Substitutions in a minibinder against a Chloroflexota DinB-like protein

The target is a DinB-like domain-containing protein from Chloroflexota.

Target sequence: MSATDVIVSALEHNWDMVDKALEDLDDATLARQPAEECNSIAWLLWHMYRVVDTIIHAPRSKPQIWNEEGWQDKFGMSEDEGRFGYGWSAERVGAWEAPPRDILFGYAQAVQSRTRDYIGNLGSSDLELTWAPPSGQPRTVSSSLSLLVYDNIAHGGQMRTYEDFTRAWVVGALTPNASESP

Starting binder: DEEEVRKIFSDILNYAIESFASGGLSSRQAAFVLKSLVRIIRKYDPNFEFSPEEQELIDKLREAARKNRYEEI

Predicted starting complex, target first:
Amino acid sequence: MSATDVIVSALEHNWDMVDKALEDLDDATLARQPAEECNSIAWLLWHMYRVVDTIIHAPRSKPQIWNEEGWQDKFGMSEDEGRFGYGWSAERVGAWEAPPRDILFGYAQAVQSRTRDYIGNLGSSDLELTWAPPSGQPRTVSSSLSLLVYDNIAHGGQMRTYEDFTRAWVVGALTPNASESP
Amino acid sequence: DEEEVRKIFSDILNYAIESFASGGLSSRQAAFVLKSLVRIIRKYDPNFEFSPEEQELIDKLREAARKNRYEEI
């Protein structure tokens, strides 16, 4: 059992659970905020994969799939919106024109594939390499991937919770959880 | 390499604890992160024994997942 095997397994398990939870939801449901103060499933999915895209490319100074494969244009988003959606208000999430399912999951699948190839080829010495994000504090590749796993699991759990609320919303059952944030 | 795996889990647990302390992670999210991590390690090694330091981190996050928010100020 290697560290990279554990990392890939954790990410893929989370992605598979999310994919299954969302497979029957239409574009309108994916874009809906369960409550006024909440993110949408579409935003959470976009945010999650933007973080993955960043973490697997920035330490190597490689361009993200977001830009290199034209996903920014397909999402209809500007460069200013390239900060993972960090700091977006619930009002901005509600005003956001989320892309159709095909575009959203197309980006997700492209990121998943690149991540599997990247992490699957890392050796132990690669994990100890350091890099400095724009915020300035040096990090190891290992620490960055640990942050990635944490972030993805937390957001994956949140999307699964939103899916439960959304189905209950359709039948009129639940009060949304307004206190949860990314 | 078991030592690398332990470092990965320790780092993830610390990120979760820091996020909870700063208000960036709810009790429900903390419970889910903990449950997911334990499940993954048990899948690879059903007999994996957490060190006392790792168990302390797990206990901190477990307690955070159970605590009533009213007691936090």
């Amino acid at each position: 059992m290697s560290a990279t095997d554990v990392i890939v397994s954790a990410l893929e398990h989370n992605w598979d659970m999310v994919d299954k939870a969302l497979e029957d939801l239409d574009d309108a449901t994916l874009a809906r905020q369960p409550a006024e103060e909440c993110n949408s499933i579409a935003w959470l999915l976009w945010h999650m994969y933007r973080v993955v895209d960043t973490i697997i490319h920035a330490p190597r100074s490689k361009p993200q799939i977001w830009n290199e494969e034209g996903w920014q244009d397909k999402f209809g988003m500007s460069e200013d919106e390239g900060r993972f959606g960090y700091g977006w208000s619930a009002e901005r999430v509600g005003a956001w024109e989320a892309p159709p399912r095909d575009i959203l999951f197309g980006y997700a699948q492209a990121v998943q594939s690149r991540t599997r190839d990247y992490i699957g080829n890392l050796g132990s010495s690669d994990l100890e390499l350091t890099w400095a994000p724009p915020s300035g504090q040096p990090r190891t590749v290992s620490s960055s991937l640990s942050l990635l796993v944490y972030d993805n699991i937390a957001h994956g759990g949140q999307m699964r919770t939103y899916e439960d609320f959304t189905r209950a919303w359709v039948v009129g059952a639940l009060t949304p959880n307004a206190s949860e944030s990314p | 390499d078991e030592e690398e795996v332990r470092k990965i889990f320790s780092d993830i647990l610390n990120y979760a604890i820091e996020s909870f302390a700063s208000g960036g992670l709810s009790s429900r999210q903390a419970a889910f992160v903990l449950k997911s991590l334990v499940r993954i390690i048990r899948k690879y090694d059903p007999n994996f024994e957490f060190s006392p330091e790792e168990q302390e981190l797990i206990d901190k996050l477990r307690e955070a997942a159970r605590k009533n928010r009213y007691e936090e100020i």

All structures and binding effects here are computational predictions, and none was measured.

1. The binder with Val5Gln/Ile12Leu was predicted to be a much weaker hit than the starting design, which remained the baseline. In the binder's first helix, Val5 had rested against target Met1, Ala3 and Val6, and Ile12 against target Ser146, Val149 and Tyr150. The variant could not be placed reliably, so its contacts are unknown. Putting a polar amide on a greasy patch or changing the branching at position 12 could each have hurt.

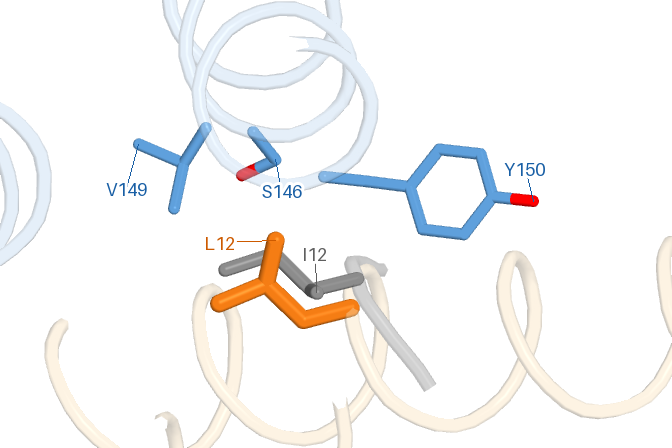
Ile12Leu beside target Ser146, Val149 and Tyr150, with the old side chain gray, the new one orange and target residues blue. Only one of the repeated predictions is pictured each time, with dashes for its possible hydrogen bonds; only those that persist from model to model count as bonds in the text.

2. In this variant, Val5Ser/Ile41Trp made the binder less sticky in the prediction. Ser5 only grazed the target patch that valine had covered. In the second helix, Trp41 reached target Val6, where isoleucine had just brushed target Met1. Lost hydrophobic contact at position 5 is a plausible cause, though the bulky tryptophan may have contributed.

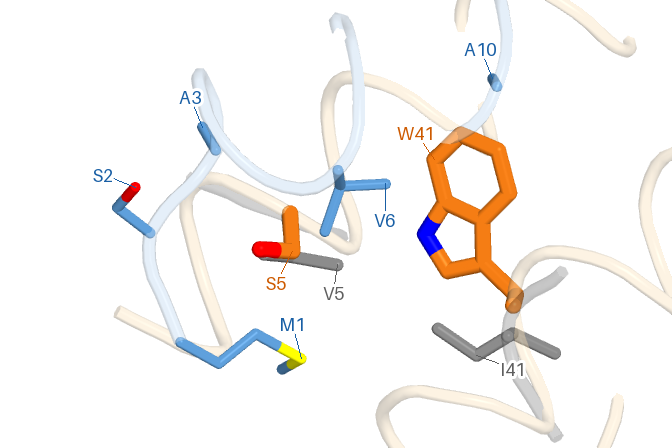
Val5Ser/Ile41Trp with target Met1, Ser2, Ala3, Val6 and Ala10.

3. When it came to Phe32Leu/Val33Ala, predicted binding got much worse. In the binder's second helix, Phe32 had lain across target Met17, Ile153 and Gly157, whereas leucine merely skimmed target Thr161. Ala33 kept valine's contact with target Ile153 but lost Ala154. Shrinking both neighbors probably left this hydrophobic surface poorly covered.

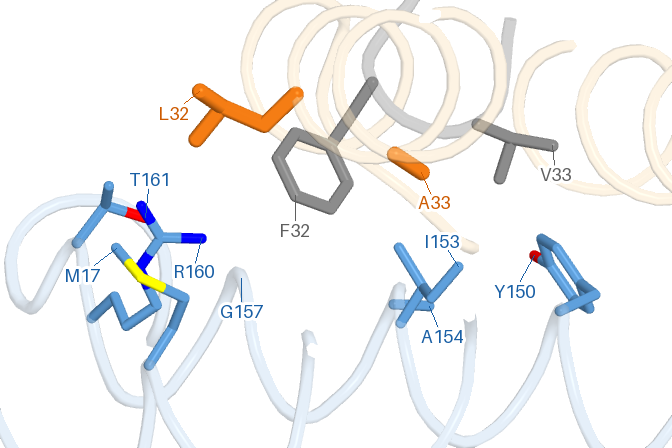
Phe32Leu/Val33Ala with target Met17, Ile153, Ala154, Gly157 and Thr161.

4. Phe9Tyr/Phe32Val gave a far weaker predicted hit than the baseline. Binder Tyr9 touched target Val6, where phenylalanine had made no consistent contact, but Val32 kept only target Gly157, losing Met17 and Ile153. This again suggested that position 32 benefits from a broad ring, although neither replacement there was tested alone.

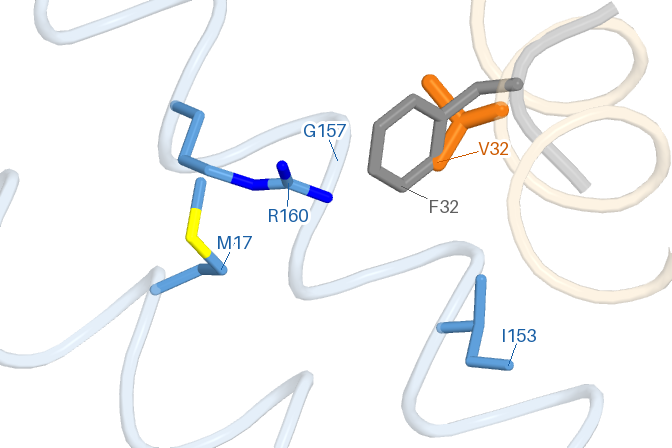
Phe32Val with target Met17, Ile153, Gly157 and Arg160.

5. Leu37Val rendered the binder stickier in the model and became the new baseline. This second-helix position sat at the margin of the interface: leucine grazed target Ile153, and valine grazed both that residue and Val149. Elsewhere, binder Ile40 gained target His13 while binder Arg28 lost target Thr161. These small changes did not clearly explain the improvement.

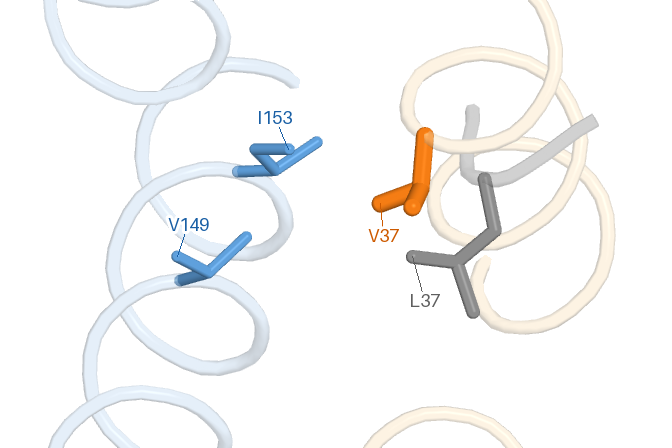
Leu37Val near target Val149 and Ile153.

6. With Tyr15Asn, predicted binding got worse. From the binder's first helix, tyrosine had hydrogen-bonded to the side chain and backbone of target Ser143 and leaned against Ser146, Leu147 and Tyr150. Asparagine retained only the Tyr150 contact. It can form hydrogen bonds too, but was presumably too short to reach the same partners or cover the same surface.

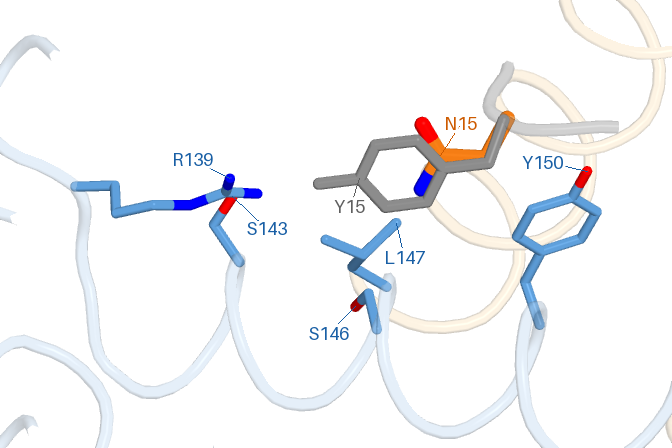
Tyr15Asn with target Arg139, Ser143, Ser146, Leu147 and Tyr150.

7. The Val33Leu binder was a weaker hit than the baseline in the prediction. Valine had nestled against target Tyr150, Ile153 and Ala154, and leucine lost Ala154 despite being larger. Binder Arg39 gained a hydrogen bond to target His13 as binder Ile40 lost touch with it. Shape seemed to matter more at position 33 than added hydrophobic bulk.

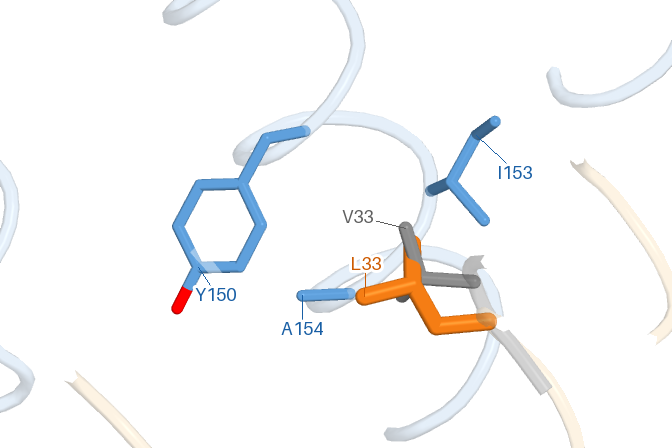
Val33Leu with target Tyr150, Ile153 and Ala154.

8. Val33Ala, this time alone, left the modelled binder far less sticky. Alanine touched only target Tyr150, giving up Ile153 and Ala154. With both a larger and a smaller side chain faring worse, compact, branched valine looked like the best fit of those tried. This substitution may also account for much of the loss in variant 3.

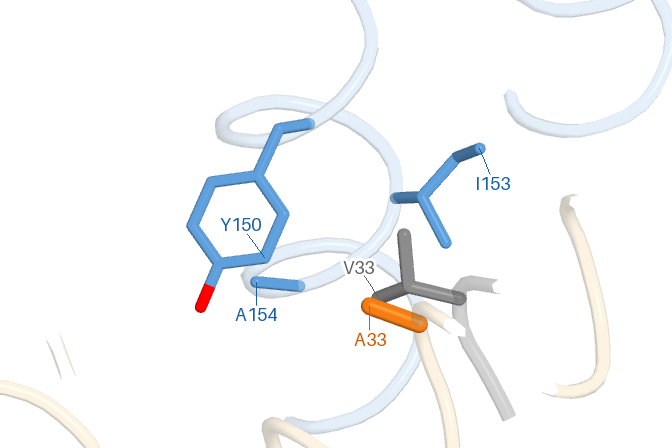
Val33Ala with target Tyr150, Ile153 and Ala154.

9. As for Asp1Arg/Ala16Gln, computed binding fell sharply. The binder's N-terminal aspartate had made a backbone-to-backbone hydrogen bond with target Met1, while arginine held no lasting contact. In the first helix, Gln16 still met target Tyr150, as alanine had. However, the binder shifted, its Leu25 leaving target Tyr150 and its Phe32 leaving target Ile153. Glutamine may have crowded a close-fitting spot, but its effect could not be separated from the charge reversal.

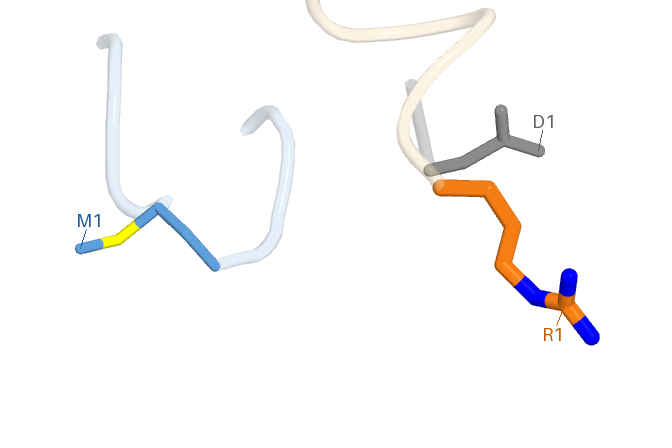
Asp1Arg near target Met1.

10. The binder with Glu4Gln/Ile8Val was a stronger predicted hit and took over as the baseline. Both positions lie in the first helix. Glu4 had touched and hydrogen-bonded to target Ser124; Gln4 bonded to that residue's backbone and also to target Glu128. A neutral amide can donate a hydrogen bond to a carboxylate that glutamate would repel. Val8 kept target Ile7 and let go of Ser142. The binder also repositioned, with its Lys43 bonding to target Ser9, so the gain belonged to the pair.

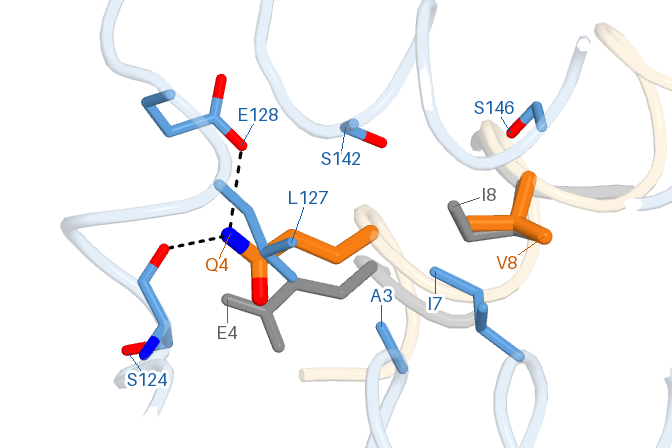
Glu4Gln/Ile8Val with target Ile7, Ser124, Glu128 and Ser142.

11. In this variant, Gln4Ser made the binder much less sticky by prediction. The hydrogen bonds to target Ser124 and Glu128 disappeared, and serine only brushed target Ala3. Binder Lys43 also lost its bond to target Ser9. Polarity alone was apparently not enough at position 4 without glutamine's reach.

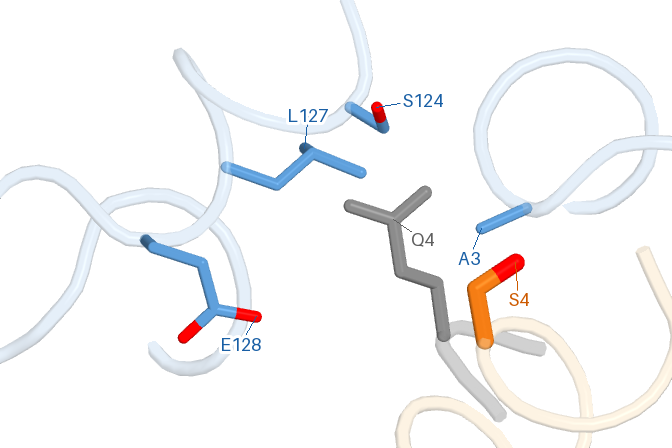
Gln4Ser with target Ala3, Ser124, Leu127 and Glu128.

12. When it came to Ile40Thr, predicted binding got better, and this variant became the baseline. In the second helix, isoleucine had contacted only target Ala10, while threonine also settled against Val6 and Ser9. Binder Val5 picked up target Met1 and Ser2, though some contacts elsewhere were lost. A smaller, partly polar side chain may have let the helix sit more comfortably on this mixed surface; no hydrogen bond from the threonine was seen.

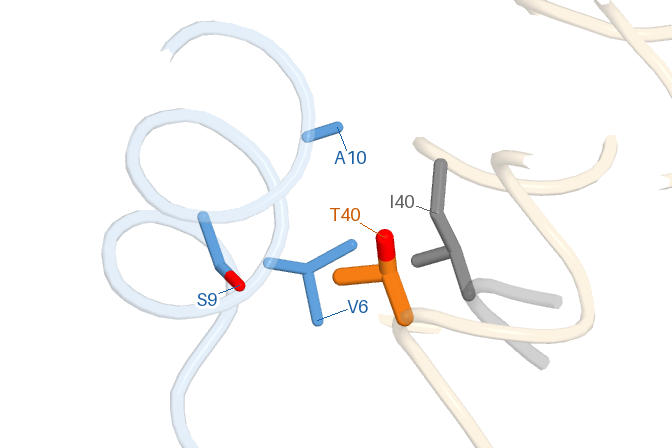
Ile40Thr with target Val6, Ser9 and Ala10.

13. The Asp45Asn binder was predicted to be a comparable hit, so the baseline stood. Both side chains, in the loop after the second helix, made only glancing contact with target Met1. Binder Gln4 lost a hydrogen bond to target Ser124 without evident cost. Charge seemed to matter little at this peripheral position.

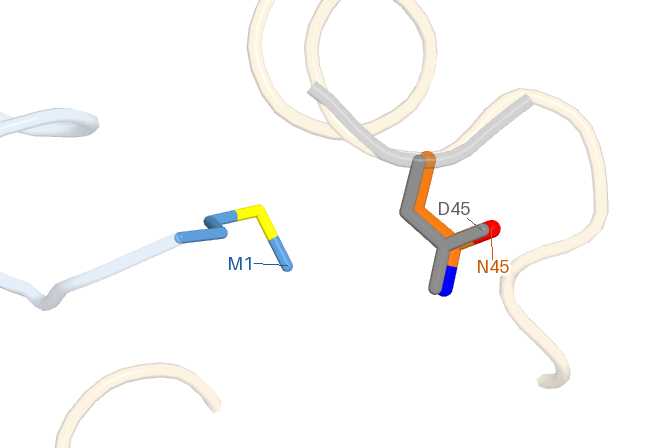
Asp45Asn near target Met1.

14. Ser36Gln left the modelled binder no more or less sticky and was not kept. From the second helix, glutamine preserved serine's contact with target Ile153 and added a hydrogen bond to target His13. Meanwhile binder Arg39 lost His13, and binder Phe32 traded target Arg160 for Met17 and Ile153. The gains and losses may simply have cancelled.

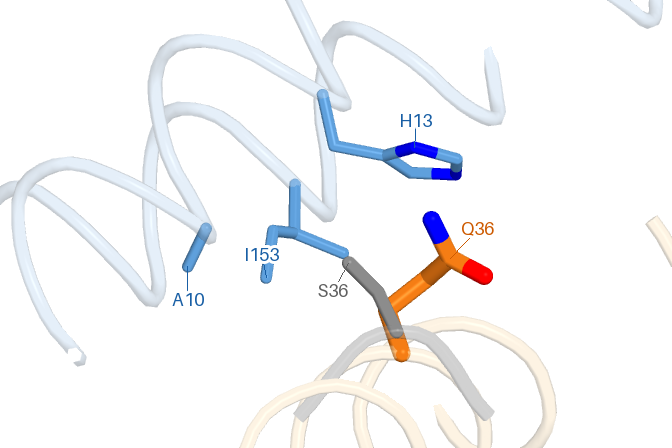
Ser36Gln with target Ala10, His13 and Ile153.

15. With Tyr15Phe, predicted binding stayed about where it was, and the baseline kept tyrosine. Removing the hydroxyl eliminated the hydrogen bonds to target Arg139 and Ser143, but the ring still lay against Ser146, Leu147 and Tyr150. Taken with Tyr15Asn, this suggested that the ring did most of the work. Hydrogen bonds can add little when their partners could bond to water instead.

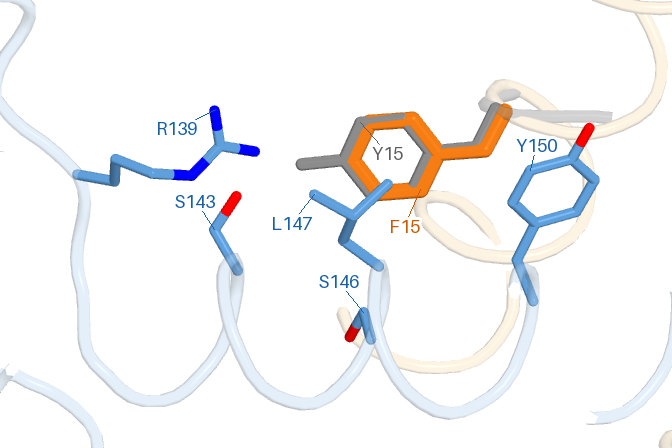
Tyr15Phe with target Arg139, Ser143, Ser146, Leu147 and Tyr150.

16. The binder with Val8Ile, restoring the original residue, was a weaker predicted hit than the baseline. Isoleucine added target Ala3 to valine's contact with Ile7. Other contacts came and went, including the loss of a salt bridge between binder Arg28 and target Asp164. The extra bulk may have nudged the binder out of its preferred seating, which suggests that Ile8Val contributed to the gain in variant 10.

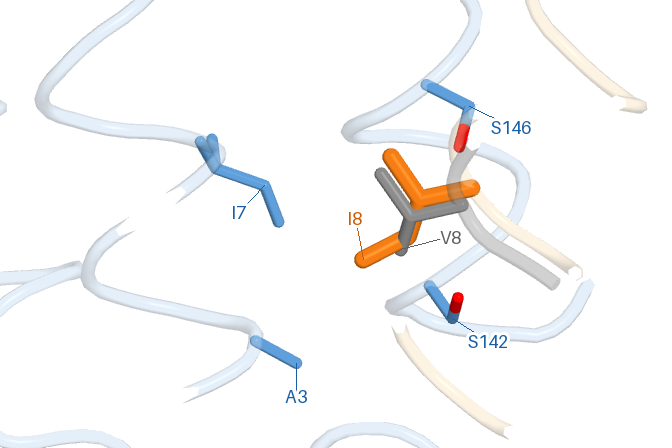
Val8Ile with target Ala3, Ile7, Ser142 and Ser146.

The best design overall was variant 12, carrying Glu4Gln/Ile8Val/Leu37Val/Ile40Thr. It was predicted to bind far better than the starting design, with a confidently modelled interface.

Final binder: DEEQVRKVFSDILNYAIESFASGGLSSRQAAFVLKSVVRTIRKYDPNFEFSPEEQELIDKLREAARKNRYEEI

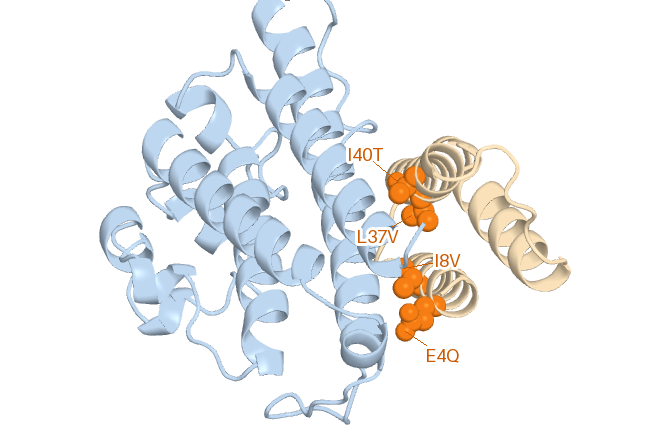
The final complex, with the target pale blue, the binder pale orange and side chains that differ from the start shown as orange spheres.

For this target, the predictions favored well-fitted nonpolar side chains over the surface from Ser146 to Gly157. On the binder, that meant an aromatic ring at position 15, either tyrosine or phenylalanine, and valine at 33 against target Tyr150 and Ile153. Phe32, Ile12 and Ala16 also covered this surface and look worth keeping, as does Val5 against the target's N-terminus, although all of these were changed only in paired substitutions.

Around that core, the predictions favored glutamine at binder position 4, long enough to reach target Ser124 and Glu128, and modest side chains elsewhere: valine at 8 and 37, and threonine at 40 against target Val6, Ser9 and Ala10. Positions 36 and 45 tolerated the polar replacements tried. The changes to avoid were short polar residues at 4 and 15, either alanine or leucine at 33, and extra bulk at 8. An added contact or hydrogen bond did not by itself mean better predicted binding.